# Tuning a minibinder against a DUF2911 protein

The target, a DUF2911 domain-containing protein from Gemmatimonadota: MAVKTAFLIGCLAIGATGWASAQAVRKSQHGSVAQRIADTDVTIVYNRPVARGRELFGPTVPYGKEWDPGADDATTIAFSTDVSFGSVHLPAGKYSVWVVPMERGPWTFVLSTAAEVFHTPYPRGKDALRIPVTPQRGPHMETLAFYFPVVDGDSAVLSLHWGTTVLSIPIKAGSAPR

The starting 71-residue binder: MIELTEEELQIVYKLLDKIAEIVIKNPDLSPEDREKLKEAFNLLMSIAFQATKGKVPEKFYILHQELFGYF

The site is a cluster of target loops, including the positively charged Arg26 and Lys27, the acidic Asp72 and Asp73, and the stretch from Glu116 to Pro121. The binder meets it with helices 2 and 3 and its C-terminal loop. None of these binders has been made or tested; every structure and outcome is computed.

Each mutant is built on the baseline, the best design so far. Residues are the binder's unless marked as the target's.

## Mutant 1

Would Gln65→His make the binder better?

Result: Probably, yes; predicted binding improves. On helix 3, Gln65 hydrogen-bonds to the backbone of target Val25 and Lys27. Histidine gives up those bonds, stays against target Lys27 and hydrogen-bonds to target Asp72, a plausible partner for its ring NH. Nearby, His64 gains a hydrogen bond to target His119. This becomes the baseline.

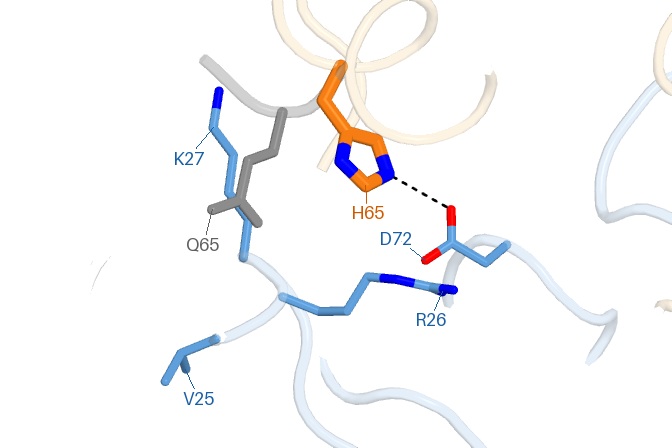
Gln65→His with target Val25, Arg26, Lys27 and Asp72; old side chains are gray, new ones orange and target residues blue. Each close-up shows one of several predicted models, with close polar atoms joined by dashes; a bond that most other predictions lack is treated as absent in the text.

## Mutant 2

Would the Ile24→Glu, Phe49→Val mutant be predicted to bind less well than the baseline?

Result: No; better binding is predicted. Position 24, on helix 1, goes from grazing the target to having no steady contact. On helix 2, valine covers target Asp73, Val117 and Phe118 as phenylalanine did. The binder shifts, and Ser46 hydrogen-bonds to the backbone of target Phe118. The smaller side chain may let the helix settle, though neither mutation is tested alone. Both are carried forward.

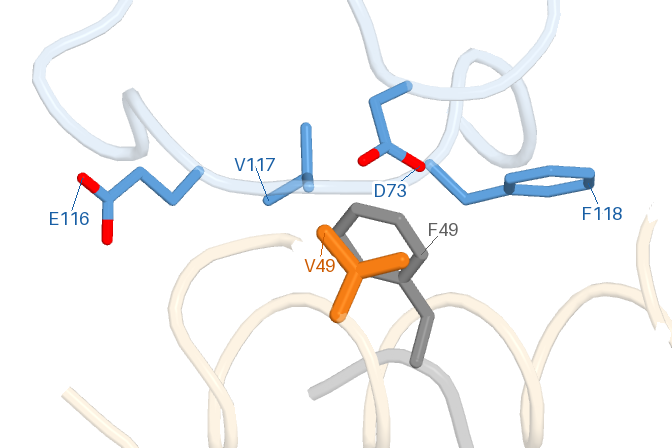
Phe49→Val with target Asp73, Glu116, Val117 and Phe118.

## Mutant 3

If we swap in Leu43→Phe and Glu58→Gln, does the binder hold on any differently?

Result: Yes, it is predicted to lose much of its hold. Leu43, on helix 2, rests on target Pro121, which phenylalanine only brushes. On helix 3, Gln58 trades a salt bridge with target Arg26 for a hydrogen bond to the backbone of target Ala24. Either loss could matter, and the baseline stands.

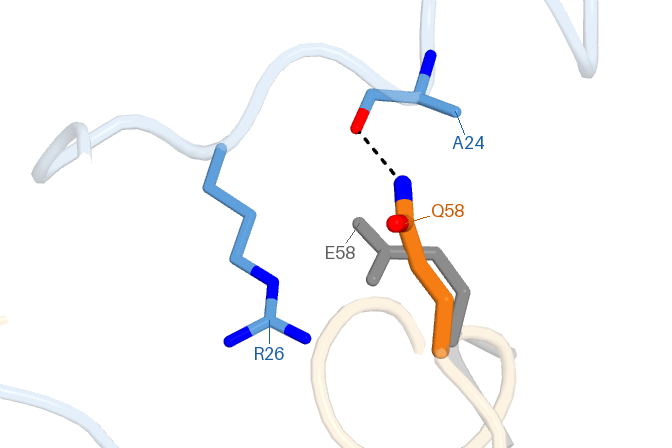
Glu58→Gln with target Ala24 and Arg26.

## Mutant 4

Might the Met45→Leu, Gly54→Ala mutant be expected to bind more poorly?

Result: Yes, far poorer binding is expected. Leucine, like methionine, lies against target Phe118. In the loop after helix 2, Ala54 presses on target Asp73, which glycine hardly reaches, while Val49 loses that contact. The methyl may crowd the site or strain the turn, but the contacts cannot apportion the loss. Neither mutation is kept.

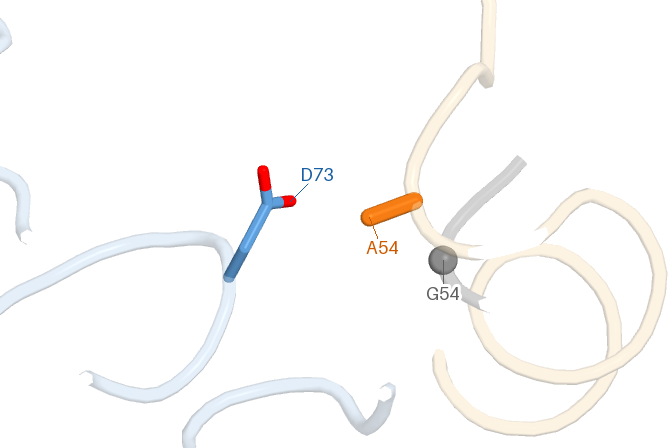
Gly54→Ala with target Asp73.

## Mutant 5

Is complex formation favoured or disfavoured by His64→Met?

Result: Disfavoured, by prediction. Both side chains touch target Phe118 from helix 3. With methionine, however, the binder moves, and Ser46 and Tyr61 lose their contacts with that target residue. The flexible, nonpolar chain may unsettle its neighbours. His64 stays.

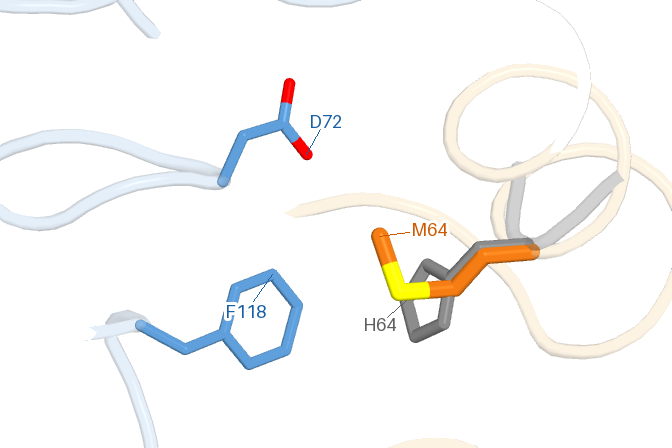
His64→Met with target Asp72 and Phe118, the old binder laid onto the new pose.

## Mutant 6

How do His64→Asn, His65→Glu and Leu67→Tyr alter the way the binder recognises the target?

Result: Predicted recognition improves. Among these helix 3 positions, Asn64 largely withdraws from target Phe118, and 67 has no steady contact before or after. Glu65 gives up the bond to target Asp72 but lies along target Arg26 and Lys27, hydrogen-bonding to the latter's backbone. Their positive charge may offset repulsion from target Asp72. The three mutations share the credit and enter the baseline together.

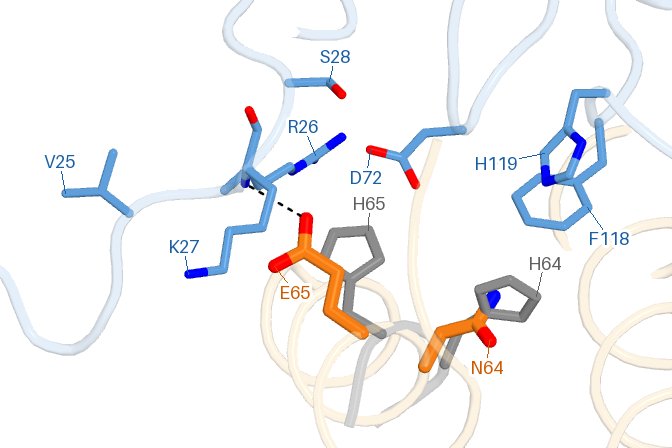
His65→Glu and His64→Asn with target Val25 to Ser28, Asp72, Phe118 and His119.

## Mutant 7

Would Val49→Gly make the binder better?

Result: Probably not; predicted binding looks far worse. Glycine has no side chain to cover target Asp73, Val117 and Phe118, and the binder shifts. This patch apparently needs nonpolar cover, and glycine also tends to weaken helices. Val49 stays.

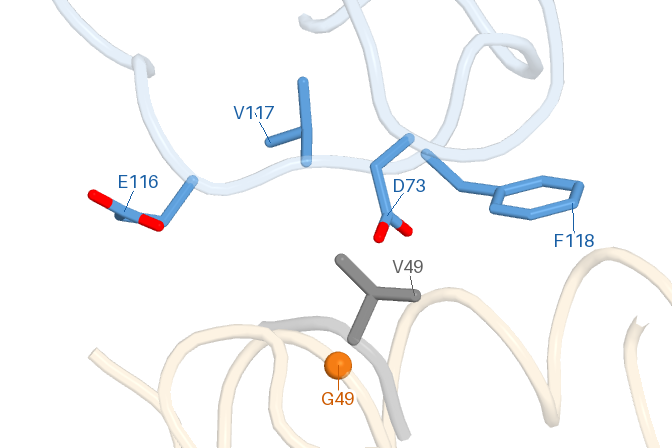
Val49→Gly with target Asp73, Glu116, Val117 and Phe118.

## Mutant 8

Would weaker binding be expected from Ser46→Tyr, Tyr61→Trp and Phe71→Leu?

Result: Yes, much weaker binding is predicted, and the mutant cannot be placed reliably on the target. In the baseline, Ser46 skims target Phe118, Tyr61 hydrogen-bonds to target Asp73, and the terminal Phe71 nestles against target Pro49, Trp67 and His119. Without trustworthy new contacts, the cause remains open. All three mutations are dropped.

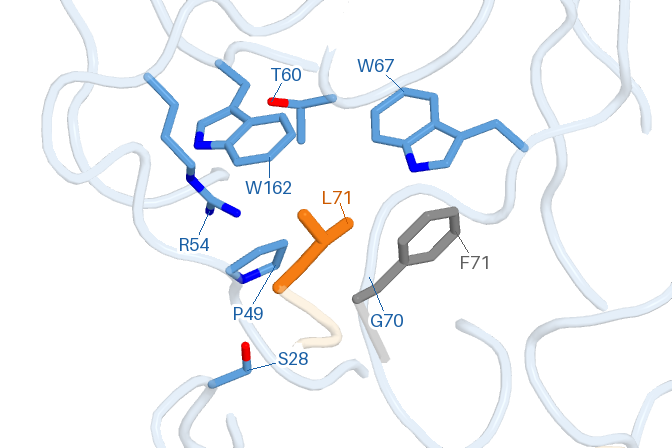
Phe71→Leu with target residues including Ser28, Pro49, Arg54 and Trp67.

## Mutant 9

If we swap in Ser46→Leu, does the binder's hold change?

Result: Yes, its predicted hold weakens. From helix 2, leucine reaches target Val117, Phe118 and Pro121, much more than serine does. Yet Val49 loses target Phe118, and Gln50 loses target Val117. The added bulk seems to gain contact at its neighbours' expense, so serine stays.

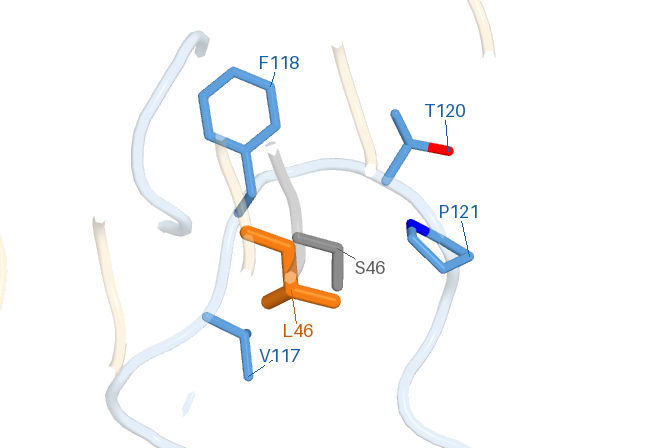
Ser46→Leu with target Val117, Phe118, Thr120 and Pro121.

## Mutant 10

Might Asn42→Phe, Leu43→Glu and Phe71→His be expected to weaken binding?

Result: Yes, a large drop is expected. On helix 2, Phe42 meets target Phe118 and Thr120 just as asparagine does, while Glu43 nearly leaves target Pro121. His71 keeps the backbone bond to target Ser28 but loses target Pro49 and Trp67. Polar side chains probably suit these nonpolar surfaces poorly. The baseline stands.

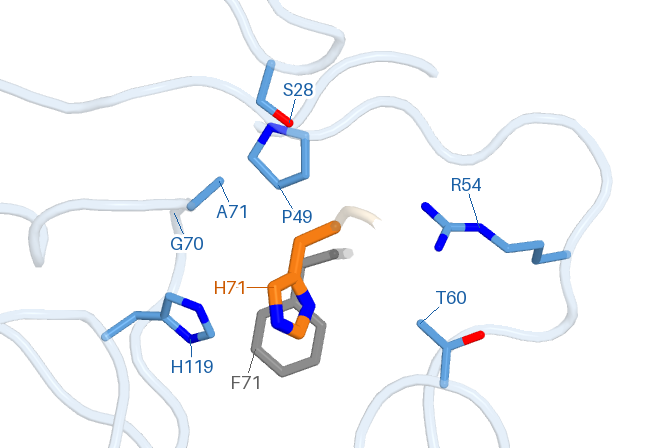
Phe71→His with target residues including Ser28, Pro49, Ala71 and His119.

## Mutant 11

Is complex formation favoured or disfavoured by Lys53→Arg, Glu58→Gln and Glu65→Asn?

Result: The prediction is that it is disfavoured. Arg53, in the loop after helix 2, gains a salt bridge with target Glu116. Gln58 exchanges its salt bridge with target Arg26 for a hydrogen bond, and Asn65 keeps target Lys27 but loses target Arg26. Removing negative charge near that arginine may outweigh the new bridge. None is kept.

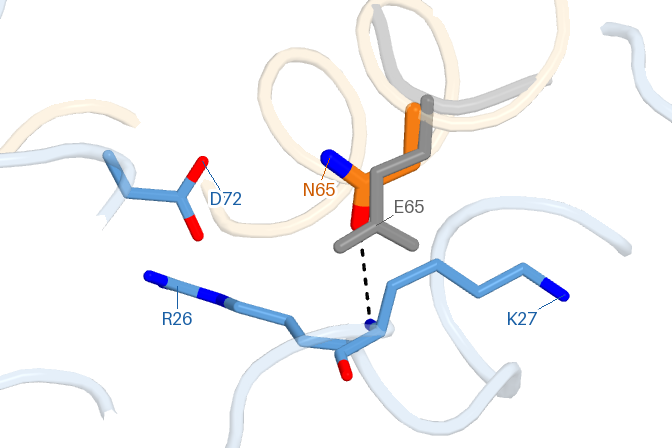
Glu65→Asn with target Arg26, Lys27 and Asp72, the old binder laid onto the new pose.

## Mutant 12

How do Tyr70→Leu and Phe71→Trp alter recognition of the target?

Result: Modelled recognition worsens. In the C-terminal loop, Leu70 retains target Lys27 and Arg52 but loses both the packing and the backbone bond with target Arg54. Trp71 keeps target Trp67 and His119 and spreads to target Thr60, Val61 and Ala71, while leaving target Pro49. Broader contact does not appear to mean a better fit. The baseline stands.

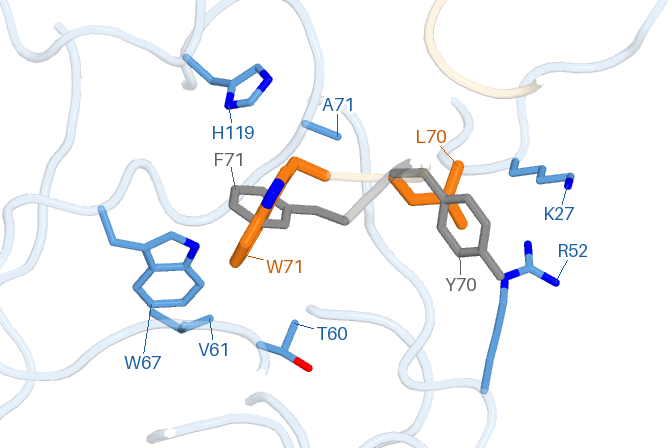
Phe71→Trp and Tyr70→Leu with target residues including Lys27, Arg52, Trp67 and His119.

## Mutant 13

Would Tyr61→Glu with Tyr70→Gln make the binder better?

Result: Probably not; it is predicted to be much worse. On helix 3, Glu61 forms a salt bridge with target Arg26, but Glu58 loses its own. The new acid also sits near target Asp72 and Asp73, where repulsion is likely, and no longer covers target Phe118. Gln70 makes no steady contact. Both tyrosines stay.

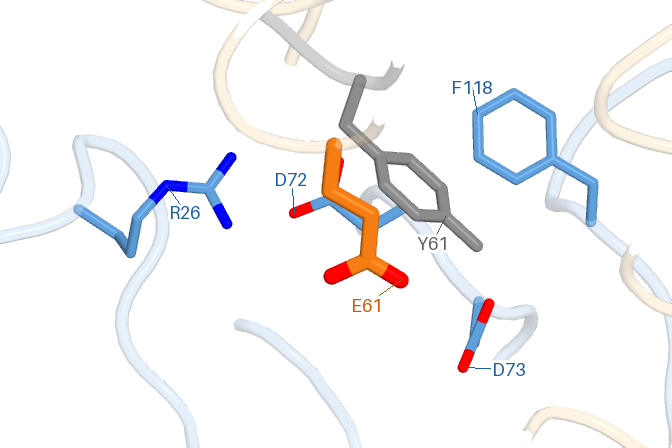
Tyr61→Glu with target Arg26, Asp72, Asp73 and Phe118.

## Mutant 14

Would the Asn42→Thr, Ser46→Trp, Phe71→Gln mutant be expected to bind less well?

Result: Yes, far weaker binding is predicted. Thr42 loses target Thr120, and Trp46 settles on target Phe118 and Pro121 as Leu43 leaves that proline. Gln71 hydrogen-bonds to target Arg54, Asp72 and His119 but abandons target Ser28, Pro49 and Trp67. Crowding on helix 2 and lost aromatic packing may both contribute. None is kept.

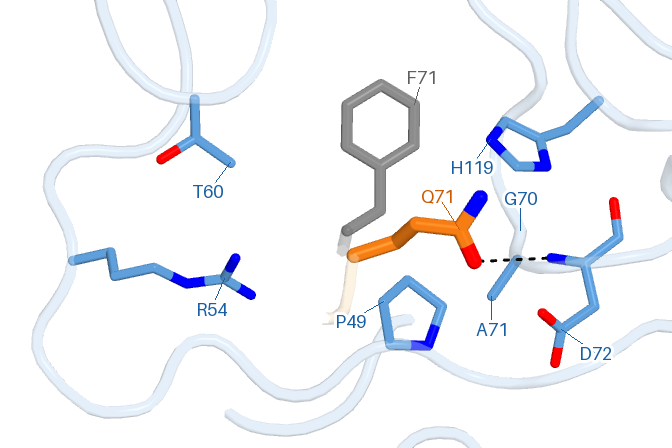
Phe71→Gln with target residues including Pro49, Arg54, Asp72 and His119.

## Mutant 15

If we swap in Asn42→Phe, Val49→Leu and Gly54→Arg, does the binder hold on differently?

Result: Yes, the modelled hold is far weaker. Phe42 and Leu49 keep their predecessors' partners. The binder's new Arg54 forms salt bridges with target Asp73 and Glu116, though it nears the like-charged target Lys94. Meanwhile, Glu58 and Ile62 no longer pack against target Arg26. Gains in the loop may come at a cost to helix 3, but no mutation is isolated. The baseline stands.

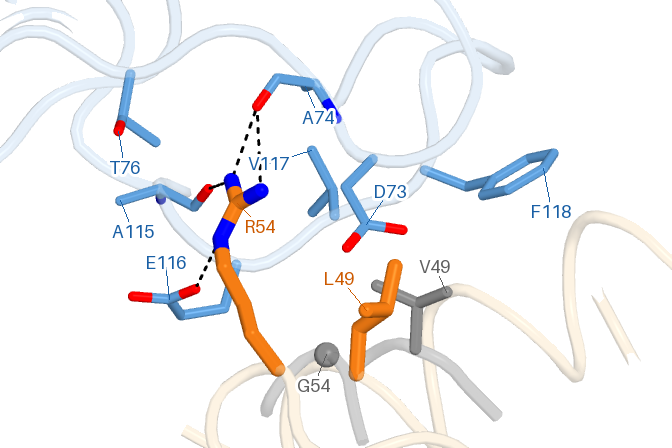
Gly54→Arg and Val49→Leu with target residues including Asp73, Glu116, Val117 and Phe118.

## Mutant 16

Might Tyr61→Trp alone be expected to bind more poorly?

Result: Yes, much poorer binding is expected. Tryptophan touches target Arg26, Asp72, Asp73 and Phe118, as tyrosine does, but the hydrogen bond to target Asp73 disappears. Val49 and Glu58 also lose packing. The site seems to need tyrosine's hydroxyl, its smaller ring, or both. Tyr61 stays.

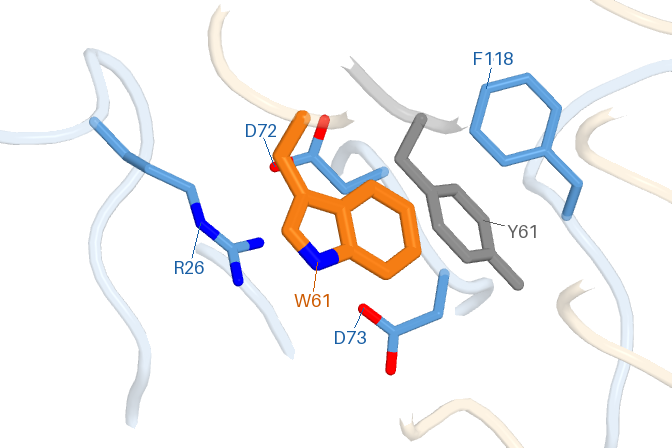
Tyr61→Trp with target Arg26, Asp72, Asp73 and Phe118.

## Mutant 17

Is complex formation favoured or disfavoured by Ile62→His?

Result: Neither; predicted binding is about the same. On helix 3, histidine keeps target Ala24 but releases target Arg26. Ser46 gains a bond to the backbone of target Phe118, while Tyr70 loses its bond to target Arg54. These changes may cancel, and Ile62 stays.

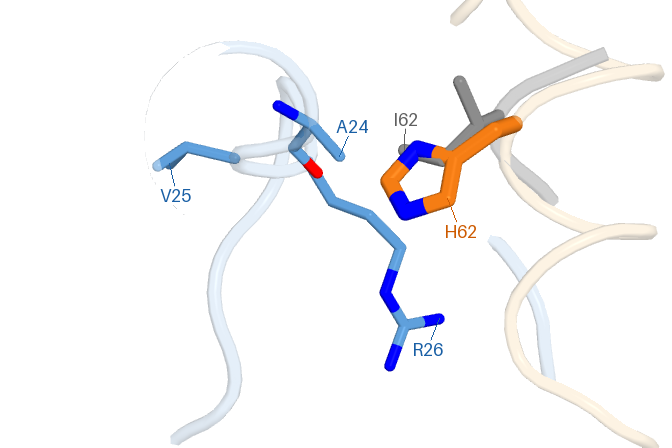
Ile62→His with target Ala24, Val25 and Arg26.

## What the target wants

The best design is mutant 6, which differs from the start by Ile24→Glu, Phe49→Val, His64→Asn, Gln65→Glu and Leu67→Tyr. It is predicted to bind far better than the start, with a confidently modelled interface.

Its sequence: MIELTEEELQIVYKLLDKIAEIVEKNPDLSPEDREKLKEAFNLLMSIAVQATKGKVPEKFYILNEEYFGYF

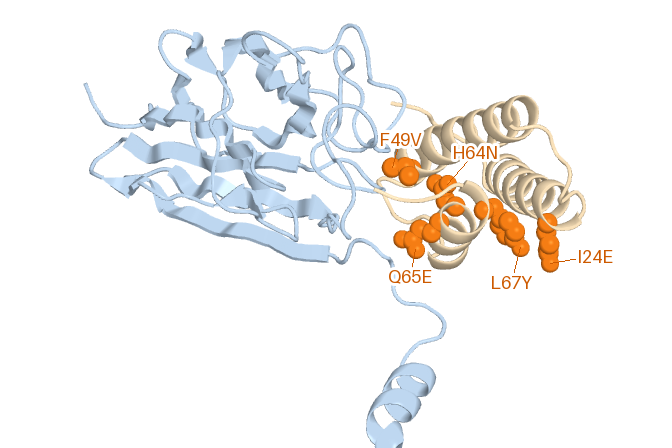
The final complex, with the target pale blue, the binder pale orange and side chains that differ from the start as orange spheres.

On helix 2, the predictions favor a compact nonpolar side chain at 49, against target Val117 and Phe118, and a small one at 46. On helix 3, they favor tyrosine at 61, lying between target Arg26 and Phe118 and bonding to target Asp73. Single mutations support these choices, and show that position 62 tolerates histidine.

Less certainly, because the evidence comes from combined mutations, the predictions favor glutamates at 58 and 65 beside target Arg26 and Lys27, Leu43 on target Pro121, Met45 on target Phe118, and glycine at 54. They also favor an aromatic tail, with Tyr70 along target Lys27, Arg52 and Arg54, and Phe71 against target Pro49 and Trp67.

They argue against bulk at 46, glycine at 49, tryptophan at 61 and methionine at 64, and more tentatively against an acid at 61 or polar replacements in the tail. A new salt bridge or a larger contact patch is no sure gain when neighbouring residues lose their own contacts.